# Designing an antibody Fv against the DnaA C-terminal domain

A tryptophan, set between a glycine and a glutamate in a short loop, is the most distinctive residue of this binding site. The target is the C-terminal domain of the chromosomal replication initiator DnaA from Cereibacter, and the binder is an antibody Fv. Every structure and outcome here is a computed prediction, with no measurement behind it.

Target sequence: MTPEDLARAAEIRTRCHPVRIAEIVAEVAEATGWEPQEITGPRMFAGLVQARDLACFIARREGFSLTQIGNVLRRDHTTIVEALRREQRRRGGANAK

Starting design: VH: QVQLQESGPGLVKPSETLSLTCTVSGFSVSDHAWHWVRQAPGKGLEWLGVINEEGTPRYNTPFTSRLTISVDTSKNQFSLKLSSVTAADTAVYYCARGDDNLFDHWGQGTLVTVSS VL: EIVLTQSPDFQSVTPKEKVTITCRASQSVDGLLHWYQQKPDQSPKLLIKHASTLESGIPSRFSGSGSGTDFTLTINSLEAEDAATYYCQQGFLMPLTFGQGTKLEIK

A model of the two together, with the target as the first chain:
């Protein structure tokens, strides 16, 4: 592969971020027993909110911006910040003894 | 007030199909997620599966080939069918409401015995 | 599959004493851990949801705590009617699972 081919592949991967974030949502949905449209939807069951927060956290950890995540989750970036803060608190509490 | 009532045969022969119905009152069956949970005599609780508001079932792994959960909205009921039963399927079977994957309403339970 | 291990399996307790039951998950369930009481020949009854939220109508002597993998149900002054089997249940990952149960008897 030429350096130009590698740069092109990276650019395509970056431009496909909505597809990858949607895959993260689908993977979380399958593991937690929610439907993907419930995770992106408005319901606020505690288990659903936790699944949604997890999806946000995984997407953020893969390098997606708050705005990119928010577009797929149908939420503004402030809401995504709160989801990430909740998930970080859960991980800190879960690992603290 | 929400009430759930299991009904069905209390005795089923090995290799046959166990069939139970849960009758729901106080809510529409289409507005909630509904679960089946069983308890073998002297043993703990075992989750069997759920059917969600959209009619999509999910089953516990050991039961995926034998278990069917379905909804009849006209009768406000949901049902369980468990095929190819053995003595190991003898248990008290409970229906339950579980919108957030927790069980806030339970039927009274019905004992199903699998015996020749 | 998330395994929930309760401790102890069985406990004989004097009325008015404090009782502590633990539930340990094989992996994090975040806070989606629920407690049920089952008296002999009865259906389970929800006591505590989301680790620490007391269900409506449950006496305040019951409390729950914990997060992640380690959870505790506490009965702060045991009453005779609290003789029952107690189960924890996780609602985070499919399949949903229960602990093996803790049976409380009154001395």
């Amino acid at each position: 592969m030429t350096p130009e081919d590698l740069a092109r592949a990276a650019e395509i991967r970056t431009r496909c971020h909505p597809v990858r974030i949607a895959e993260i949502v689908a993977e979380v949905a399958e593991a937690t027993g929610w439907e993907p449209q419930e995770i992106t939807g408005p319901r606020m069951f505690a288990g659903l909110v936790q699944a949604r927060d997890l999806a946000c956290f995984i997407a953020r950890r893969e390098g997606f911006s708050l705005t990119q995540i928010g577009n797929v989750l149908r939420r503004d970036h402030t809401t995504i910040v709160e989801a990430l803060r909740r998930e970080q608190r859960r991980r800190g509490g879960a690992n603290a003894k | 007030q929400v009430q759930l009532q299991e009904s069905g045969p209390g005795l089923v022969k090995p290799s046959e199909t166990l069939s139970l119905t849960c009758t729901v009152s106080g809510f529409s069956v289409s507005d909630h997620a509904w679960h089946w949970v069983r308890q073998a005599p002297g043993k703990g609780l075992e989750w069997l599966g759920v059917i969600n508001e959209e009619g999509t079932p999910r089953y516990n792994t050991p039961f995926t080939s034998r278990l069917t959960i379905s909804v009849d909205t006209s009768k406000n009921q949901f049902s369980l069918k468990l095929s190819s039963v053995t003595a190991a399927d003898t248990a008290v079977y409970y229906c339950a409401r579980g919108d957030d994957n927790l069980f806030d309403h339970w039927g009274q339970g019905t004992l199903v015995t699998v015996s020749s | 599959e998330i395994v929930l291990t309760q401790s102890p399996d069985f406990q004989s307790v004097t009325p008015k004493e404090k009782v502590t039951i633990t539930c340990r998950a094989s992996q994090s369930v975040d806070g989606l851990l629920h407690w049920y009481q089952q008296k002999p020949d009865q259906s389970p009854k929800l006591l505590i949801k989301h680790a620490s939220t007391l269900e409506s109508g449950i006496p305040s002597r019951f409390s729950g705590s914990g997060s992640g993998t380690d959870f505790t149900l506490t009965i702060n002054s045991l009453e005779a009617e609290d003789a029952a089997t107690y189960y924890c249940q996780q609602g985070f990952l499919m399949p949903l699972t229960f602990g093996q149960g803790t049976k409380l008897e009154i001395k």

Binder residues carry the prefix H: for the heavy chain or L: for the light chain, and target residues have none. Numbering runs sequentially along each chain rather than by an antibody scheme. Each mutant is compared with its parent, the best design so far.

In the starting model, CDR-H2 meets the target loop around W34 and E35, and CDR-H3 lies against F45, A46 and G47. The light chain covers A31 to G33 and reaches across to A46, Q50 and R90.

Mutant 1. H:N101G removes a CDR-H3 side chain that only grazes target T32 and W34. The substitution is predicted to destabilize the complex severely. No reliable binding pose emerges, so there are no new contacts to inspect. Glycine may loosen the loop or leave a gap beside W34.

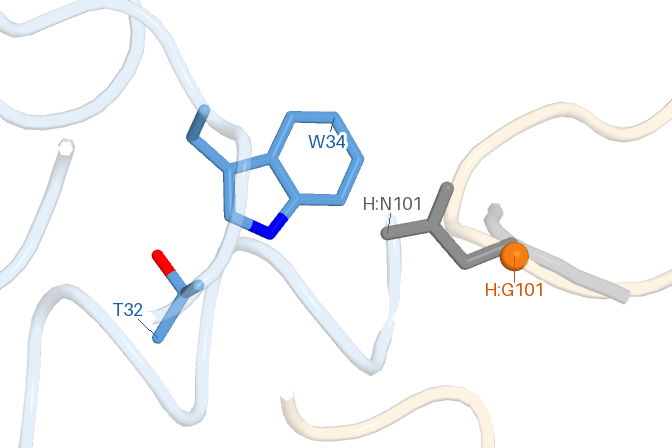
H:N101G is overlaid on the parent's pose, with the old side chain in gray, the new residue in orange and target T32 and W34 in blue. Dashes in these pictures mark polar contacts in a single prediction; a bond that most other predictions lack is treated as absent in the text.

Mutant 2. H:N52D alters a CDR-H2 residue that hydrogen-bonds to target E35, while L:D30S replaces a CDR-L1 aspartate resting against Q50 and R90, near E87. The pair comes out far behind in the prediction, with no dependable pose. Placing a negative charge beside E35 is a plausible cause, although the two effects cannot be separated.

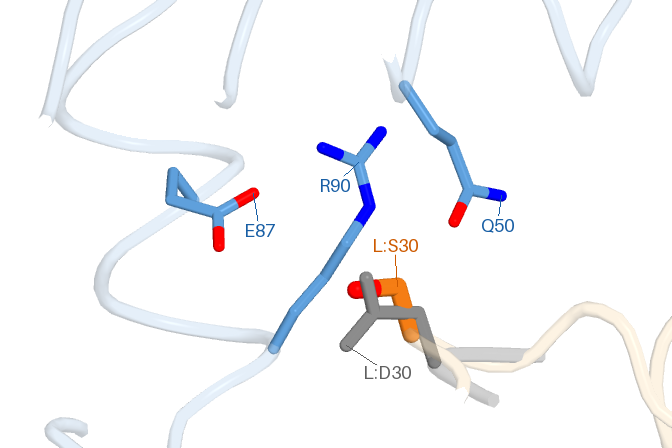
L:D30S is shown with target Q50, E87 and R90.

Mutant 3. H:R58Y replaces a CDR-H2 arginine that forms salt bridges with target E30 and E35 and hydrogen-bonds to the backbone of G33 and W34. Alongside it, H:D99I changes a CDR-H3 residue lying against F45. A large destabilization is predicted, and the binder's placement becomes uncertain. Tyrosine cannot reproduce arginine's charged network, but the isoleucine could also contribute.

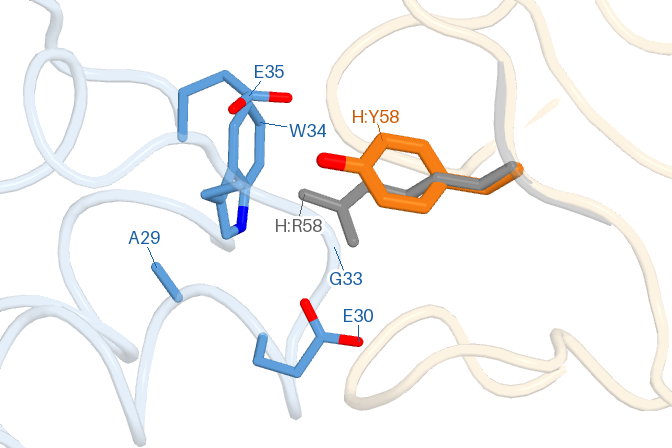
H:R58Y is overlaid on the parent's pose beside target A29, E30, G33, W34 and E35.

Mutant 4. L:L93A shortens a CDR-L3 leucine that contacts target A31 and T32. This mutant falls far behind in the prediction and yields no trustworthy pose. Alanine probably lacks the reach to cover this helix end as leucine does.

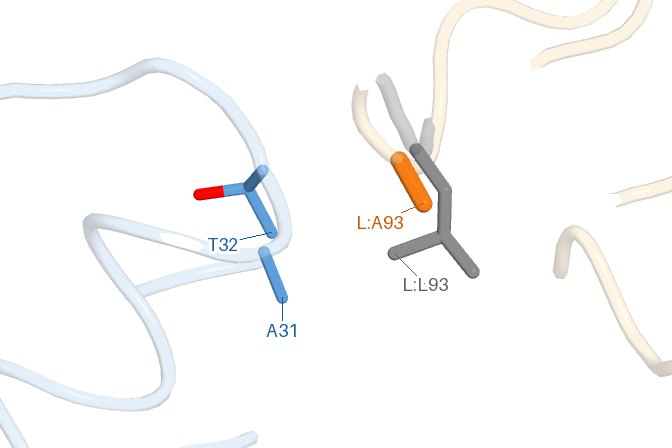
L:L93A is shown with target A31 and T32.

Mutant 5. L:S28W puts a large aromatic group at a CDR-L1 position with no steady target contact. The prediction is essentially unchanged, and the parent stays. Tryptophan settles against target R90, but a new contact at the rim need not add stability.

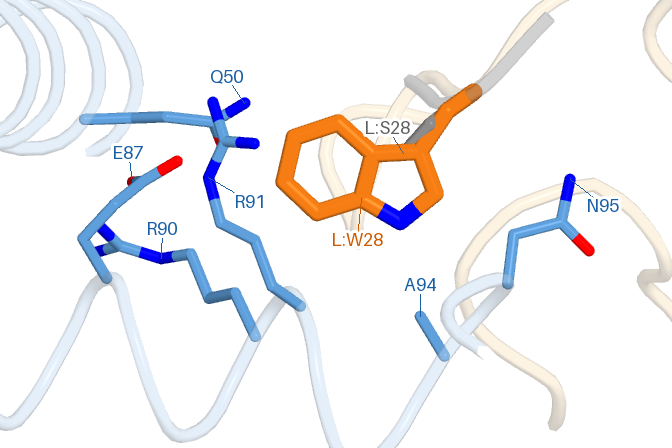
L:S28W is shown with target Q50, E87, R90, R91, A94 and N95.

Mutant 6. L:V29G removes a CDR-L1 side chain that brushes target Q50. It is predicted to stabilize the complex, and the mutant becomes the parent. Glycine itself remains a marginal contact, but L:F92 now packs against Q50, and H:E53 no longer sits near the like charge of target E38. The benefit may be indirect, with glycine giving the neighboring loops room to settle.

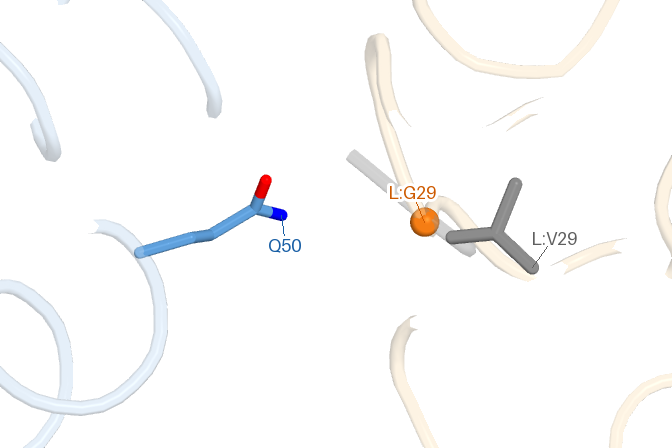
L:V29G is shown with target Q50.

Mutant 7. H:T56K introduces a positive charge in CDR-H2, where threonine lightly touches target E35. The mutant comes out level in the prediction and is not kept. Lysine lies against E35 and forms a salt bridge with it. Since H:N52 and H:R58 already engage that glutamate, another partner may add little.

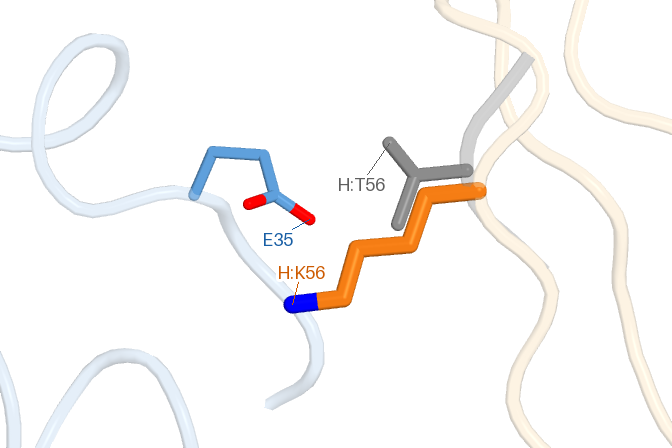
H:T56K is shown with target E35.

Mutant 8. L:D30F replaces the CDR-L1 aspartate, which in this parent only skims target Q50 and R90. It comes out ahead in the prediction and is carried forward with L:V29G. The new ring makes just a glancing contact with Q50, while L:F92 gains packing against target A51 and L54. Losing a charge here may help the light chain sit against that nonpolar helix face.

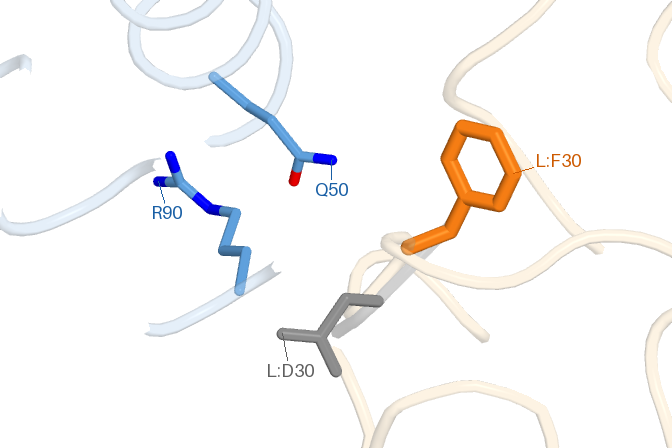
L:D30F is shown with target Q50 and R90.

Mutant 9. H:E53S replaces a CDR-H2 glutamate that forms a salt bridge with target R43. Predicted stability is about the same, so the parent stands. Serine hardly reaches R43, and L:F92 loses its contact with A51, while H:E54 moves clear of the like charge of E35. Either the lost contacts are worth little or the changes offset each other.

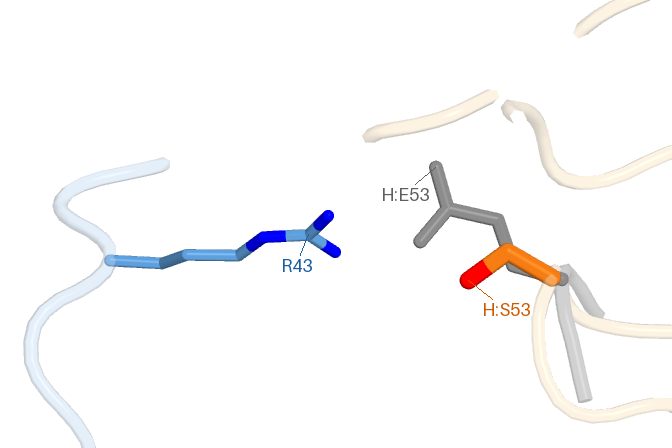
H:E53S is shown with target R43.

Mutant 10. L:L93Q and L:M94L change adjacent CDR-L3 residues. The original leucine rests on target A31, and the methionine contacts G33 while its backbone hydrogen-bonds to that of A31. Together the substitutions are predicted to destabilize the complex greatly, leaving no convincing pose. Losing the leucine fits mutant 4, but the methionine's share is unknown.

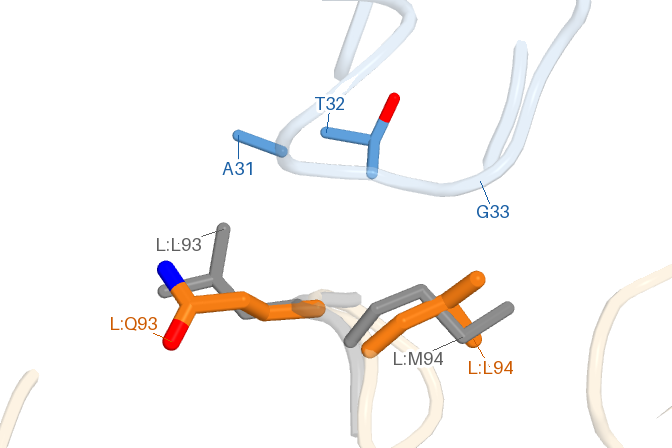
L:L93Q and L:M94L are overlaid on the parent's pose beside target A31, T32 and G33.

Mutant 11. L:G29T adds a branched side chain to the CDR-L1 glycine, whose backbone hydrogen-bonds to target Q50 in the current parent. The prediction puts this mutant far behind. Threonine holds no steady target contact, and L:F92 leaves A51, although L:F30 gains packing on Q50 and R90. Branching close to the backbone may prevent the loop shape that glycine allows.

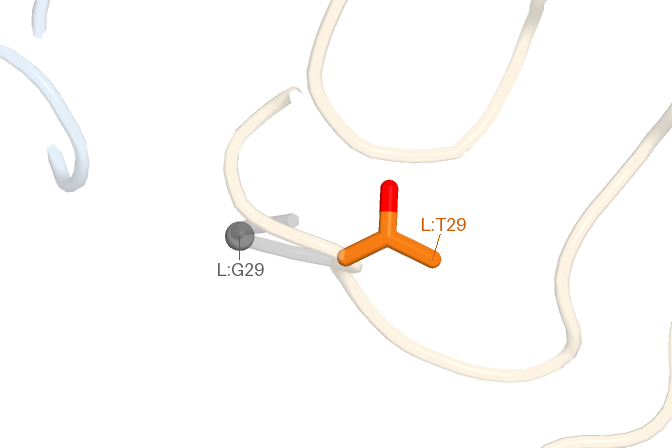
L:G29T is shown with the parent overlaid on the mutant's pose and no target residue near enough to draw.

Mutant 12. L:G29V restores the starting valine in place of that same glycine, with its backbone bond to target Q50. The reversal is predicted to destabilize the complex. The bond disappears again, as does the packing of L:L32 on A46 and L:F92 on A51, while L:F30 picks up Q50 and L:L93 picks up T32. Polar and nonpolar branched residues both trail glycine, which points to shape as the cause.

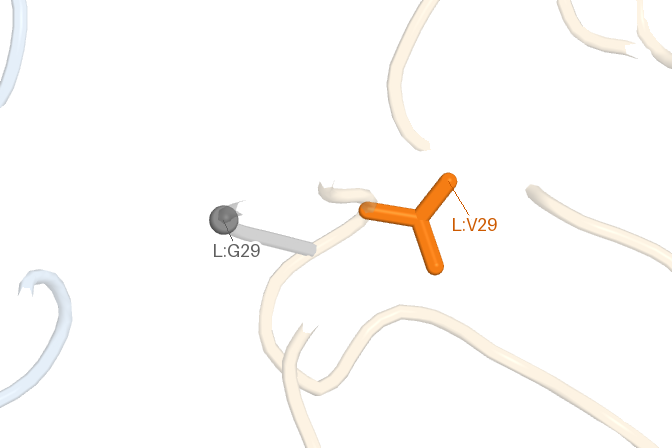
L:G29V is shown with the parent overlaid on the mutant's pose and no target residue within drawing range.

Mutant 13. L:H50L exchanges a CDR-L2 histidine that sits against target A46. The result is a large predicted destabilization. Leucine still contacts A46, but L:F92 loses both A51 and L54. Histidine may help position the light chain, though the local contact does not explain so large a loss.

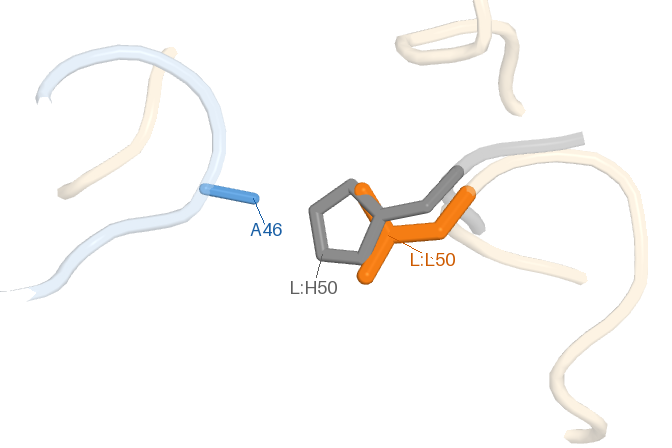
L:H50L is shown with target A46.

Mutant 14. L:F92Q replaces the CDR-L3 ring that spans target T32, Q50, A51 and L54. This mutant comes out behind in the prediction. Glutamine only grazes A31, T32 and Q50, and the backbone bond from L:G29 to Q50 is lost. A flexible polar side chain probably fills this space between helices less well than a broad hydrophobic ring.

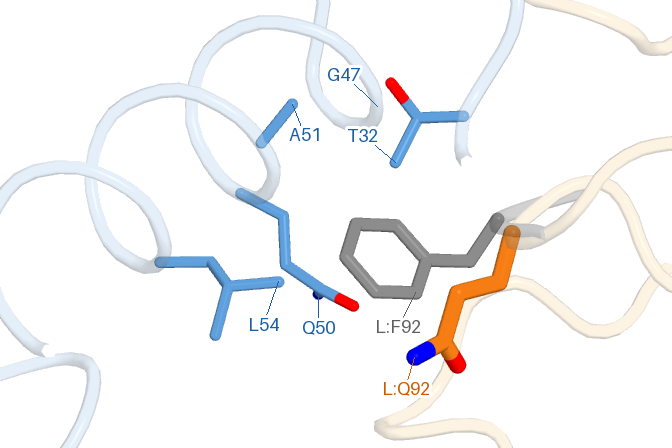
L:F92Q is shown with target T32, G47, Q50, A51 and L54.

Mutant 15. H:D99K reverses the charge of the CDR-H3 aspartate lying against target F45. It is predicted to destabilize the complex sharply, and no reliable pose is found. The F45 contact alone does not explain this. Aspartate may support the loop's shape, a reading also compatible with mutant 3.

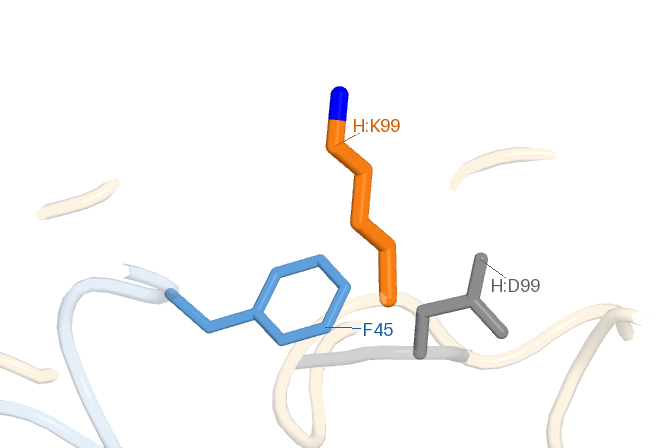
H:D99K is overlaid on the parent's pose beside target F45.

Mutant 16. L:L32F enlarges a CDR-L1 leucine touching target A46, G47 and Q50, and L:L93F enlarges the CDR-L3 leucine on A31. In the prediction, the pair lands far behind. Both rings keep those contacts, and L:F93 adds T32, but L:G29 loses its bond to Q50 and L:H50 leaves A46. Extra bulk at either position may displace its neighbors.

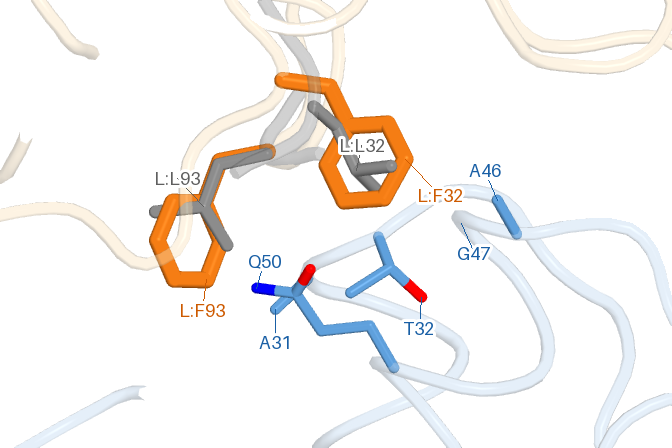
L:L32F and L:L93F are shown with target A31, T32, A46, G47 and Q50.

Mutant 17. H:E53R reverses the charge paired with target R43, and H:N101Q lengthens the residue that skims T32 and W34. The prediction is roughly a tie, and neither is kept. Arginine packs against R43 and F45 despite the like charge of R43. Glutamine rests on W34 and hydrogen-bonds to the T32 backbone, while H:R58 gains a bond to the E30 backbone. The added contacts and the repulsion may cancel.

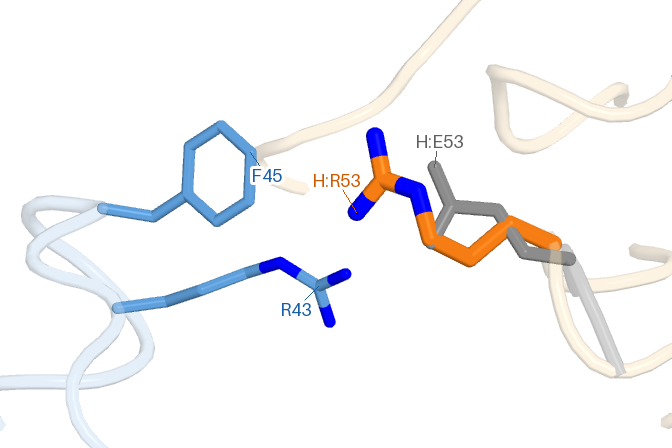
H:E53R is shown with target R43 and F45.

Mutant 18. H:A33R replaces a CDR-H1 alanine with no steady target contact, and H:N101F replaces the asparagine at the edge of target T32 and W34. The pair is predicted to stabilize the complex, and both are kept. Arginine packs against W34 and forms a salt bridge with E38, though it lies near R43, while phenylalanine covers G33 and W34. H:R58 gains hydrogen bonds to the backbone of A29 and E30, and L:M94 gains T32. H:E54 loses both its bond to Q37 and its unfavorable closeness to E35. Enclosing the tryptophan is a likely benefit, but neither substitution can be credited alone.

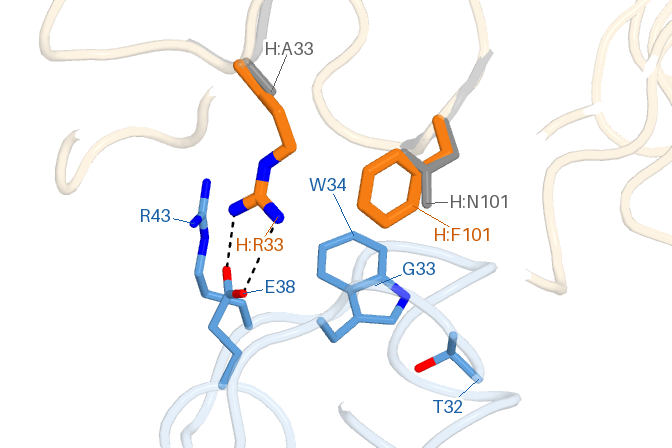
H:A33R and H:N101F are shown with target T32, G33, W34, E38 and R43.

Mutant 18 is the best design overall, carrying H:A33R, H:N101F, L:V29G and L:D30F. It comes out far ahead of the starting design in the prediction, and its interface is modelled with confidence.

Final design: VH: QVQLQESGPGLVKPSETLSLTCTVSGFSVSDHRWHWVRQAPGKGLEWLGVINEEGTPRYNTPFTSRLTISVDTSKNQFSLKLSSVTAADTAVYYCARGDDFLFDHWGQGTLVTVSS VL: EIVLTQSPDFQSVTPKEKVTITCRASQSGFGLLHWYQQKPDQSPKLLIKHASTLESGIPSRFSGSGSGTDFTLTINSLEAEDAATYYCQQGFLMPLTFGQGTKLEIK

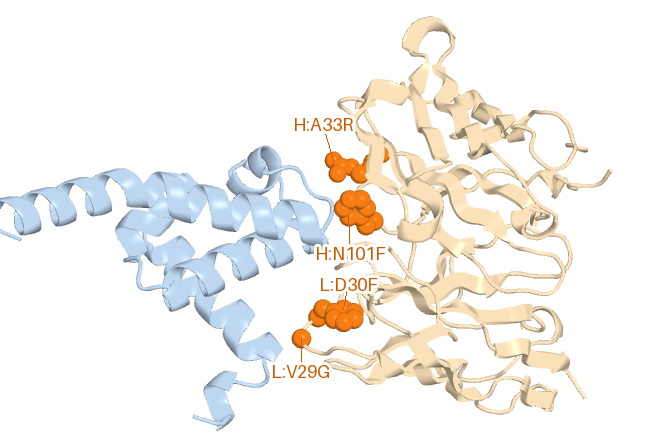
The whole final complex is shown with the target in pale blue, the binder in pale orange and the side chains that differ from the start as orange spheres.

Against this target, the predictions favor a heavy chain that surrounds W34 and complements the nearby glutamates. H:R33 and H:F101 together supply positive charge and aromatic packing. H:R58 engages E30, E35 and the neighboring backbone, and H:N52 offers E35 a neutral hydrogen-bond partner, although both are changed only in paired substitutions. H:D99 and H:D100 meet the stretch from F45 to G47. Extra salt bridges are not automatically rewarded, as H:T56K shows.

On the light chain, the predictions favor glycine at L:29, phenylalanine at L:30 and L:92, histidine at L:50 and a medium hydrophobic side chain, leucine, at L:93. L:F92 holds T32 and Q50 in the final model, while its contacts with A51 and L54 come and go. The predictions argue against glycine at H:101, lysine at H:99, threonine or valine at L:29, alanine at L:93, and enlarging L:L32 and L:L93 together.